# Fitting a nanobody to the polar surface of a YcfA-like protein

Charged and polar groups on a protein surface already have a good partner in water. A binder that covers them must replace the hydrogen bonds it displaces, while making use of whatever nonpolar surface lies between. That is the problem posed by this site on a bacterial YcfA-like protein, and the binder facing it is a 123-residue nanobody.

Target sequence: MPNIYSSKEIILVLEKCGFKFVSQKGSHGKYKDLDENTAIVPMNKKEIPEGTLRSILKQANISLKNFKINL

Starting nanobody: QVQLVETGGGLVQAGGSLRLSCAASGSTDIIYSMGWFRQAPGKEREFVATIRVGRGTTYYADSVKGRFTISRDNGKNMVYLQMHSLKPEDTAIYYCAASPIYARGDPEKYDYWGQGTQVTVSS

Predicted starting complex, target first:
């Protein structure tokens, strides 16, 4: 089974990589870094689908290996 | 898991230029930022410059701004430090470092280090 990660875990890694919270629209939070890369994160979720995780990491230019080692 | 190898050090006259290179190998997809530090004899290791993966945001120590340029090879795990207007006080061992996080000038946030390359600036 693939590993399942929460919104909190994704946000932790985003923040370690220089992303900061900008705004929230409904259930989704917007995070930006200094290069204006934007990552959209479903907030307050205990289980984020693998496809959604990969989309967030692509937006943030974070590899899956990098994500896992920063948890 | 990540190995860093510096090249390009040497002896140079004051006012001269030198280009350092750092090649990363191994599990390089975990690297988020890379940087250069230096250490002169009897001194603590000092931040020089850092560059993040992706768009390449850079930061420099005040002592090298305008004289040194950090850059990264597109699609490769190579980082360069172009040094101009070198001064005797730039004499040090220069270390390449890498981090899985957005590490600026804090050496404790860099997990991977090279063996260093000597830069000597004569008057």
């Amino acid at each position: 089974m693939p590993n399942i990660y929460s919104s909190k875990e994704i946000i932790l890694v985003l923040e370690k990589c220089g992303f900061k919270f900008v705004s929230q629209k409904g259930s989704h939070g917007k995070y930006k870094d200094l290069d204006e890369n934007t990552a959209i994160v479903p907030m307050n979720k205990k289980e984020i689908p693998e496809g959604t995780l990969r989309s967030i990491l692509k937006q943030a230019n974070i590899s899956l290996k990098n994500f896992k080692i920063n948890l | 898991q990540v190995q860093l190898v510096e090249t390009g050090g040497g002896l140079v006259q004051a006012g001269g230029s030198l280009r350092l290179s750092c090649a990363a190998s191994g599990s390089t997809d975990i690297i988020y930022s890379m940087g250069w530090f230096r250490q002169a004899p009897g001194k603590e290791r000092e931040f020089v410059a850092t560059i993040r993966v992706g768009r390449g945001t850079t930061y420099y120590a005040d002592s090298v701004k305008g004289r040194f340029t950090i850059s990264r090879d597109n699609g490769k795990n190579m980082v360069y430090l172009q040094m101009h207007s070198l001064k005797p006080e730039d004499t040090a061992i220069y270390y390449c470092a890498a981090s899985p996080i957005y590490a600026r000038g804090d050496p404790e946030k860099y997990d991977y280090w090279g063996q260093g390359t000597q830069v000597t600036v004569s008057s």

All structures and outcomes here are predictions from modelled complexes, not measurements. Residues are numbered sequentially along each chain, rather than by an antibody scheme.

On the target, the site takes in helical Lys16, Cys17, Asn66, Ile69 and Asn70, strand residues Asp33 and Asn37, and loop residues including Leu34, Asp35, Asn61 and Ser63. The nanobody meets it with its three binding loops, CDR1, CDR2 and CDR3. Mutations are always in the nanobody, and each variant is compared with the parent sequence, the best design up to that point.

## 1. Tyr32→Ile + Arg55→Gly

Predicted affinity improves over the parent sequence. In CDR1, Tyr32 packs against target Cys17 and hydrogen-bonds to its backbone; isoleucine keeps only the packing. In CDR2, Arg55 rests against target Asp35, whereas glycine reaches it with a backbone hydrogen bond. Binder Arg52 and Thr57 gain contact with target Leu34, and binder Asp29 shifts its packing from target Lys65 to Ser63. Smaller side chains may let the loops settle closer, though neither mutation can be credited alone. Both are carried forward.

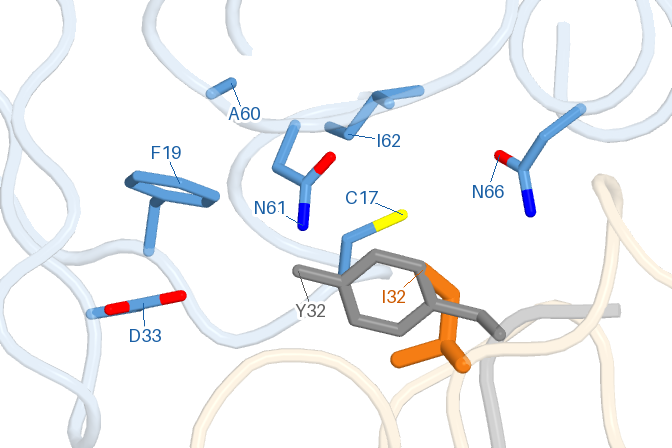
Tyr32→Ile near target Cys17 and Asn66, with the old side chain gray, the new one orange and target residues blue. Here and below, any dashes link polar atoms that lie close in one sampled model; the description keeps to bonds found in a majority of the models.

## 2. Gly55→Val

This variant is predicted to bind far less avidly than the parent sequence. Valine hardly reaches target Asp35, and the backbone hydrogen bonds to that residue from binder positions 55 and 57 both disappear. So does packing by binder Arg52 on target Leu34 and by binder Asp29 on target Ser63. Bulk alone is a poor explanation, since the starting design accommodates arginine here. More plausibly, valine's branch next to the backbone restricts the shape of the loop. Gly55 stays.

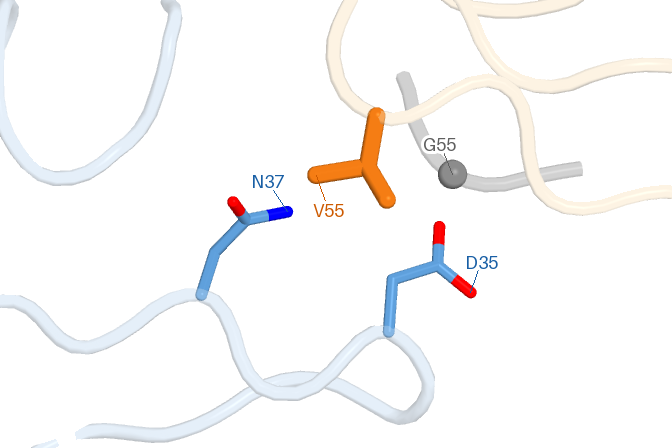
Gly55→Val beside target Asp35 and Asn37.

## 3. Ile32→Glu + Pro100→Gly

In the model, these mutations make the binder much less sticky, and no reliable bound arrangement emerges. In the parent, Ile32 lies against target Cys17, while Pro100 in CDR3 packs on target Ile69 and hydrogen-bonds through its backbone to Asn66 and Asn70. Glutamate brings charge to a packing position, and glycine loosens the loop. Either could be costly, and both are dropped.

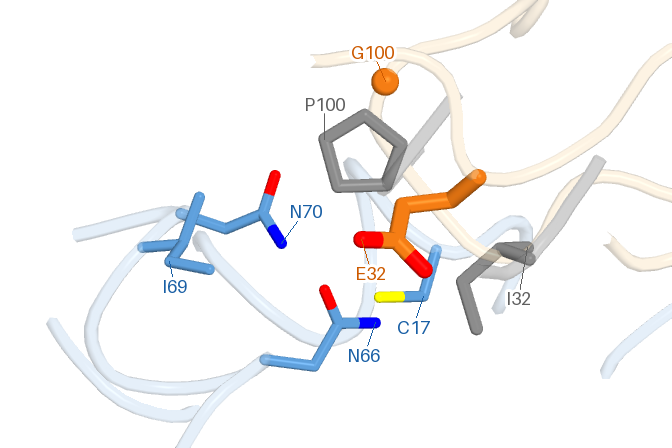
Ile32→Glu + Pro100→Gly with target Cys17, Asn66, Ile69 and Asn70.

## 4. Ile32→Thr + Arg52→His

Computed affinity falls far below that of the parent sequence, and the complex has no dependable geometry. Arg52 in CDR2 forms salt bridges with target Asp33 and Asp35 and a hydrogen bond to the backbone of Cys17. Histidine, shorter and mostly neutral, is unlikely to span that network. Threonine also offers target Cys17 less nonpolar surface than isoleucine does, so the loss cannot be assigned to position 52 alone. The parent stands.

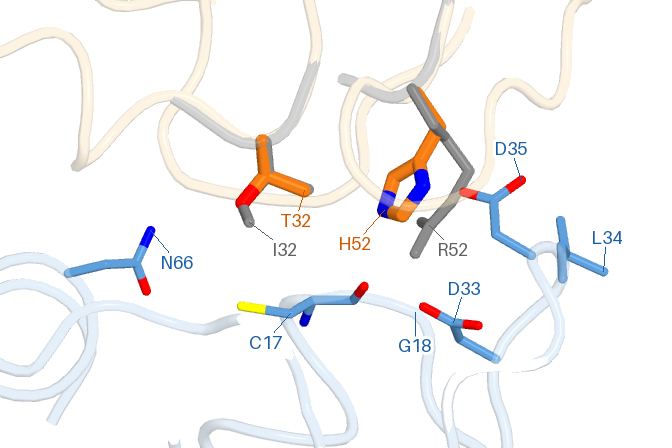
Ile32→Thr + Arg52→His laid onto the parent's pose, near target Cys17, Asp33 and Asp35.

## 5. Asp29→Asn + Gly56→Arg

Binding is expected to be much weaker than for the parent sequence, and the binder's placement becomes uncertain. Asp29 in CDR1 packs on target Ser63 and bonds to it through the backbone, which asparagine could in principle also do. Gly56 in CDR2 only grazes target Asp35. Arginine there might seem a natural partner for an acid, but opposite charges help only if the side chain fits. The old contacts do not reveal which mutation does the harm, and neither is kept.

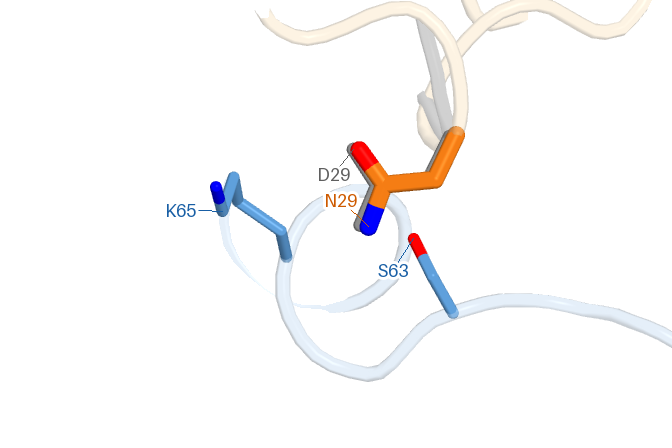
Asp29→Asn laid onto the parent's pose, beside target Ser63 and Lys65.

## 6. Gly55→Pro + Ile101→Ser

The modelled binder becomes far less sticky and finds no convincing position on the target. Proline lacks a backbone NH and tightly restricts backbone angles, which may disrupt the approach of Gly55 to target Asp35. In CDR3, Ile101 packs against target Lys16, whose side chain is largely hydrocarbon, and serine has little to offer such a surface. Both mutations are discarded.

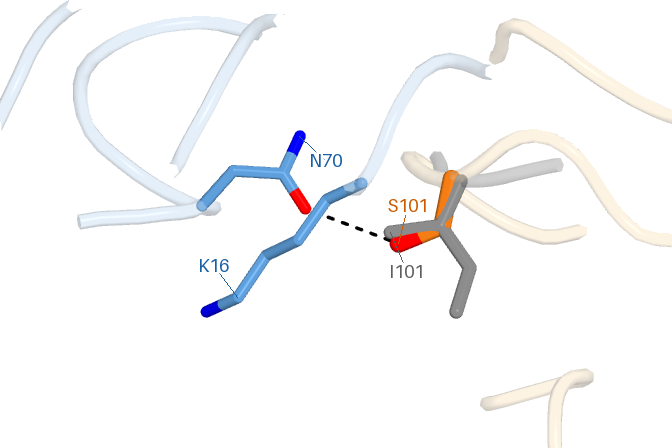
Ile101→Ser near target Lys16 and Asn70.

## 7. Asp29→Glu + Ile30→Leu

Predicted affinity drops sharply from the parent sequence, with no trustworthy complex to inspect. Ile30 in CDR1 fits against target Lys65, Asn66 and Ile69, and its backbone hydrogen-bonds to Asn66. Leucine moves the branch point, while glutamate lengthens the side chain next to target Ser63. Both changes look conservative, so the result suggests that shape matters in this stretch of CDR1. The parent is retained.

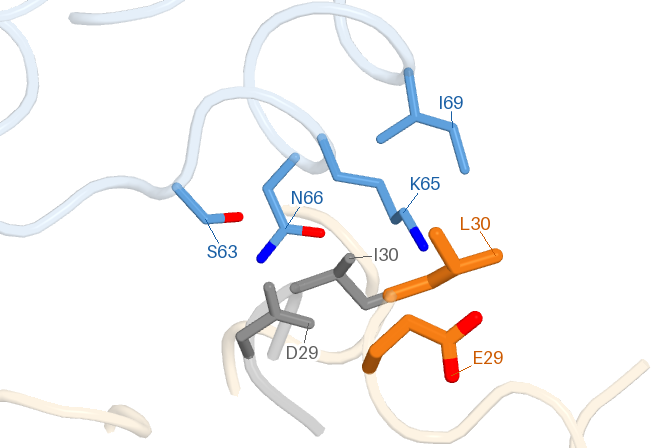
Asp29→Glu + Ile30→Leu with target Ser63, Lys65, Asn66 and Ile69.

## 8. Gly56→Ala + Tyr102→Gln

This variant is predicted to bind more avidly than the parent sequence. Ala56 makes a backbone hydrogen bond to target Asp35, while binder Gly55 loses its own. In CDR3, Gln102 preserves the tyrosine's backbone-to-backbone bond with target Lys16 and its packing on Cys17 and Gly18. Binder positions 102 and 52 both lose contact with target Leu34.

These contacts do not readily explain a gain, although alanine may steady the loop. The aromatic ring at 102 appears dispensable in this combination. Both mutations join the parent sequence.

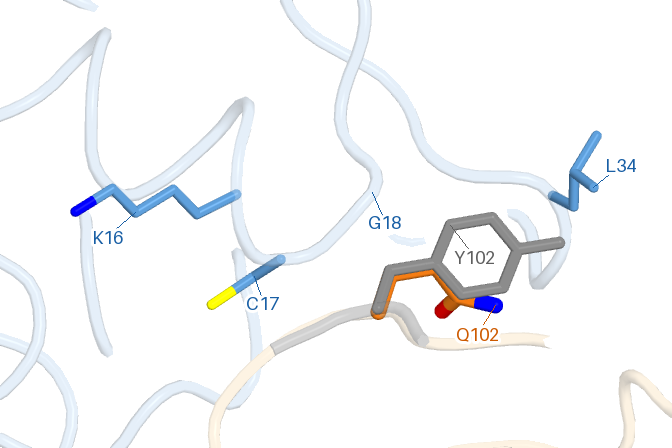
Tyr102→Gln beside target Lys16, Cys17, Gly18 and Leu34.

## 9. Pro100→Val + Arg104→Thr

The model finds this binder stickier than its parent. Val100 keeps the backbone hydrogen bonds to target Asn66 and Asn70 but gives up the packing on Ile69. Arg104 in CDR3 only brushes target Leu34, and threonine makes no lasting contact. The new contacts arise elsewhere: binder Ile32 packs on target Asn66, and binder Tyr59 on target Leu34. The benefit may therefore come from a small reseating of the nanobody. The pair is carried forward.

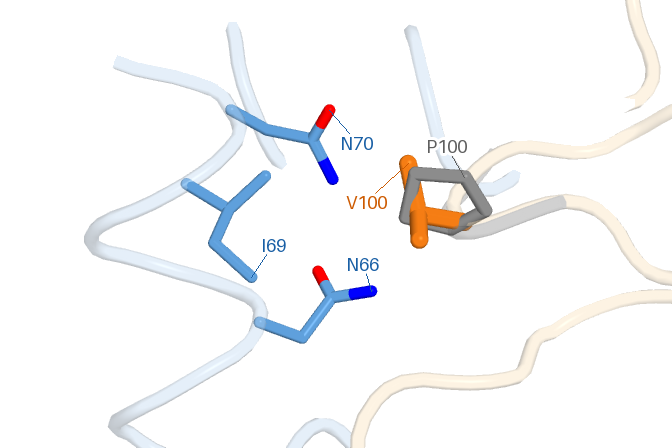
Pro100→Val facing target Asn66, Ile69 and Asn70.

## 10. Asp29→Tyr

Computed affinity is greatly diminished relative to the parent sequence, and no well-defined complex forms. This single mutation isolates position 29. Aspartate sits against target Ser63 near Lys65, so tyrosine may crowd the site or forfeit a useful negative charge. Together with the asparagine and glutamate variants, it suggests a preference for a short acid, although no salt bridge is modelled here. Asp29 stays.

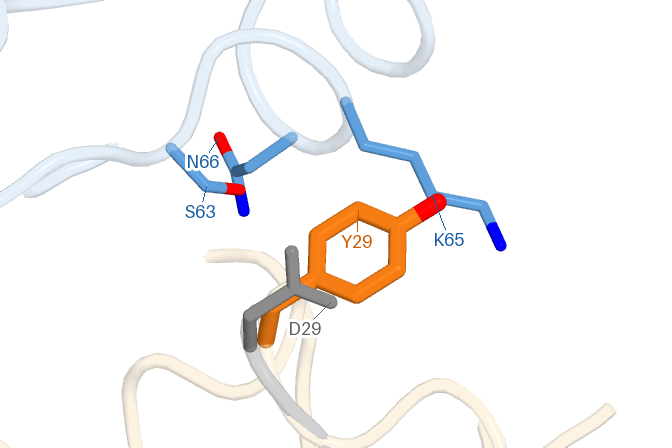
Asp29→Tyr laid onto the parent's pose, near target Ser63, Lys65 and Asn66.

## 11. Gly54→Glu + Ala56→Gly

Binding is expected to be far weaker than for the parent sequence, with the binder's position unresolved. Gly54 in CDR2 lightly touches target Asp35, Asn37 and Asn61, so glutamate would bring a negative charge close to an acidic patch. Restoring Gly56 may also undo the backbone bond from Ala56 to target Asp35. Since earlier parents tolerate Gly56, glutamate is the likelier cause. Neither is adopted.

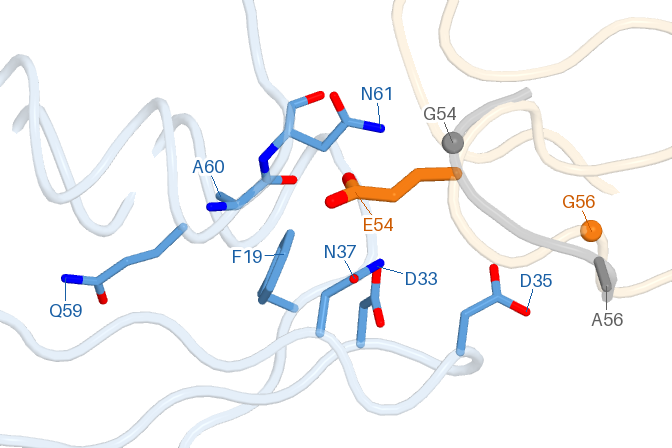
Gly54→Glu + Ala56→Gly laid onto the parent's pose, near target Asp33, Asp35, Asn37 and Asn61.

## 12. Gly54→Ile

This mutation makes the modelled binder stickier than the parent sequence. Where glycine makes only glancing contact, Ile54 packs on target Asn61 and forms backbone hydrogen bonds to Asn37 and Asn61. Binder Tyr59 loses its contact with target Leu34. Isoleucine probably fills unused space and holds its backbone toward the two amides, showing how a nonpolar side chain can support polar bonds. It enters the parent sequence.

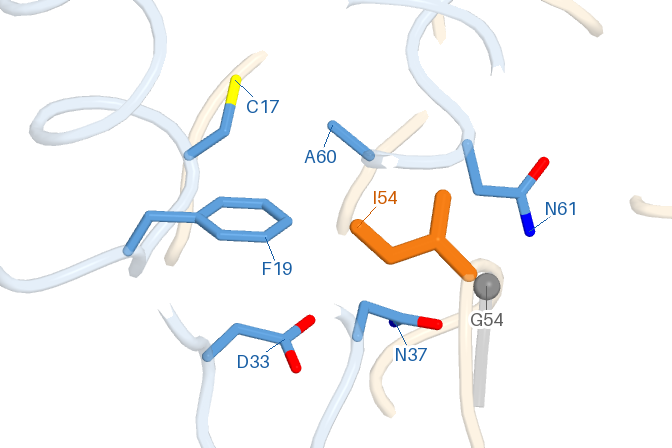
Gly54→Ile among target Phe19, Asn37, Ala60 and Asn61.

## 13. Ile54→Ser + Ile101→Lys

Predicted affinity declines from the parent sequence. Ser54 still touches target Asn61, but one side-chain hydrogen bond to Asn37 replaces the two backbone bonds. Lys101 packs on target Lys16 as isoleucine does, now bringing like charges together. Binder Ile32 also loses contact with target Asn66. Poorer filling at 54 and repulsion at 101 are both plausible, and the isoleucines stay.

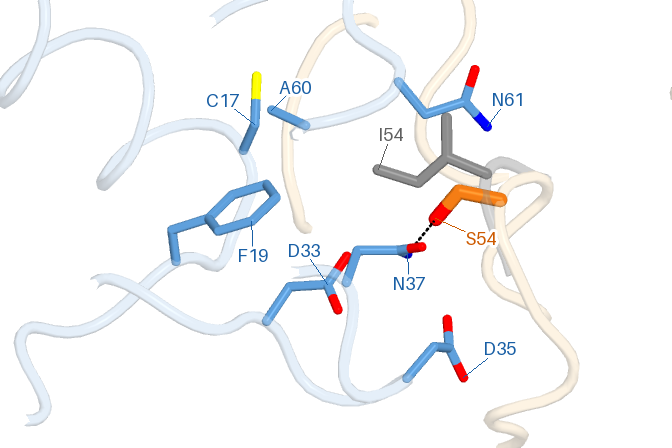
Ile54→Ser near target Phe19, Asn37 and Asn61.

## 14. Ile54→Asn + Gly55→Arg

This variant is expected to bind much less avidly than the parent sequence, and its bound geometry is uncertain. Asparagine may not reproduce the fit of Ile54 against target Asn61. Gly55 by now has only slight contact with target Asp35, yet it may supply flexibility between Ile54 and Ala56. Arg55 is accommodated in the starting design, so any penalty from it probably depends on its neighbors. The parent is unchanged.

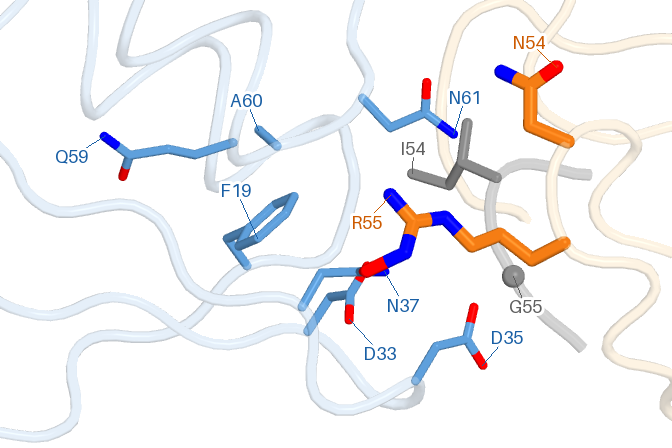
Ile54→Asn + Gly55→Arg laid onto the parent's pose, near target Asp35, Asn37 and Asn61.

## 15. Ile30→Lys + Thr57→Val

These mutations leave the binder far less sticky in the model, without a credible placement. Thr57 in CDR2 packs on target Leu34 and bonds to Asp35 through both backbone and side chain. Valine has a similar shape but lacks the hydroxyl. Lysine at 30 puts a positive charge next to target Lys65 in place of a compact nonpolar contact. Either could explain the loss, and both are set aside.

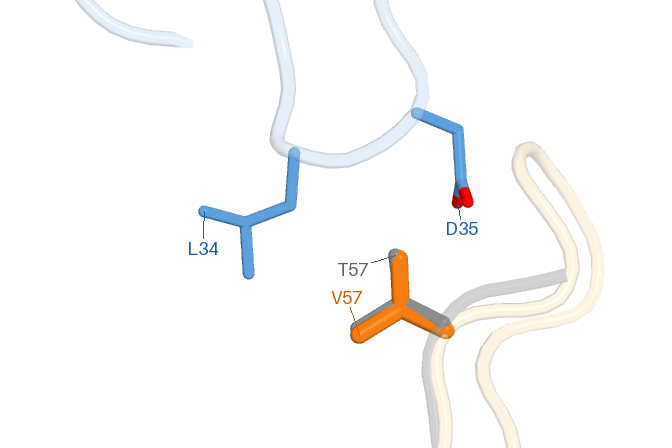
Thr57→Val laid onto the parent's pose, beside target Leu34 and Asp35.

## 16. Arg52→Lys + Ile101→Val

Computed affinity falls steeply from the parent sequence, and no reliable complex is obtained. Lysine keeps the charge of Arg52 but lacks the broad guanidinium group that engages target Asp33, Asp35 and the Cys17 backbone together. Valine shortens the side chain resting on target Lys16. As with histidine, the result fits a need for arginine at 52, but the second mutation prevents a firm conclusion. Neither is kept.

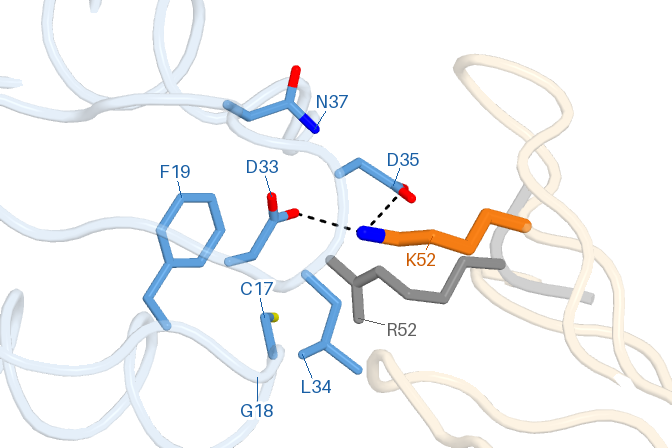
Arg52→Lys near target Cys17, Asp33 and Asp35.

## What this target asks of a binder

The best design is variant 12, carrying Tyr32→Ile + Gly54→Ile + Arg55→Gly + Gly56→Ala + Pro100→Val + Tyr102→Gln + Arg104→Thr. It is predicted to bind far better than the starting nanobody, through a confidently modelled interface.

Final sequence: QVQLVETGGGLVQAGGSLRLSCAASGSTDIIISMGWFRQAPGKEREFVATIRVIGATTYYADSVKGRFTISRDNGKNMVYLQMHSLKPEDTAIYYCAASVIQATGDPEKYDYWGQGTQVTVSS

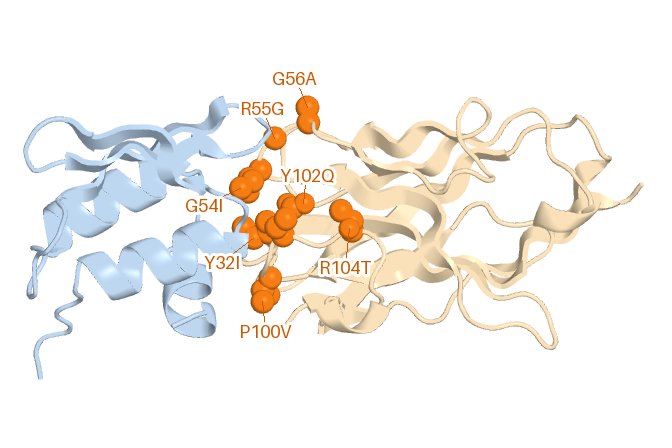
The final complex, with the target pale blue, the binder pale orange and side chains that differ from the start as orange spheres.

In CDR2, the predictions favor surrounding the target's acidic patch with Arg52 for salt bridges to Asp33 and Asp35, and with the Thr57 hydroxyl and Ala56 backbone for hydrogen bonds to Asp35. Binder position 55 does best as flexible glycine, and position 54 as nonpolar isoleucine against target Asn61.

In CDR1, they favor short, acidic Asp29 at target Ser63, Ile30 against the target's Lys65, Asn66 and Ile69, and Ile32 on target Cys17. In CDR3, Ile101 supplies nonpolar packing on target Lys16, while the backbones of Val100 and Gln102 bond to the target's helices.

The clearest things to avoid in these models are valine at binder position 55 and tyrosine at 29, each tested alone. Paired mutations give less certain warnings against placing like charges together, putting polar groups at nonpolar packing positions, and assuming that a chemically similar residue will fit equally well.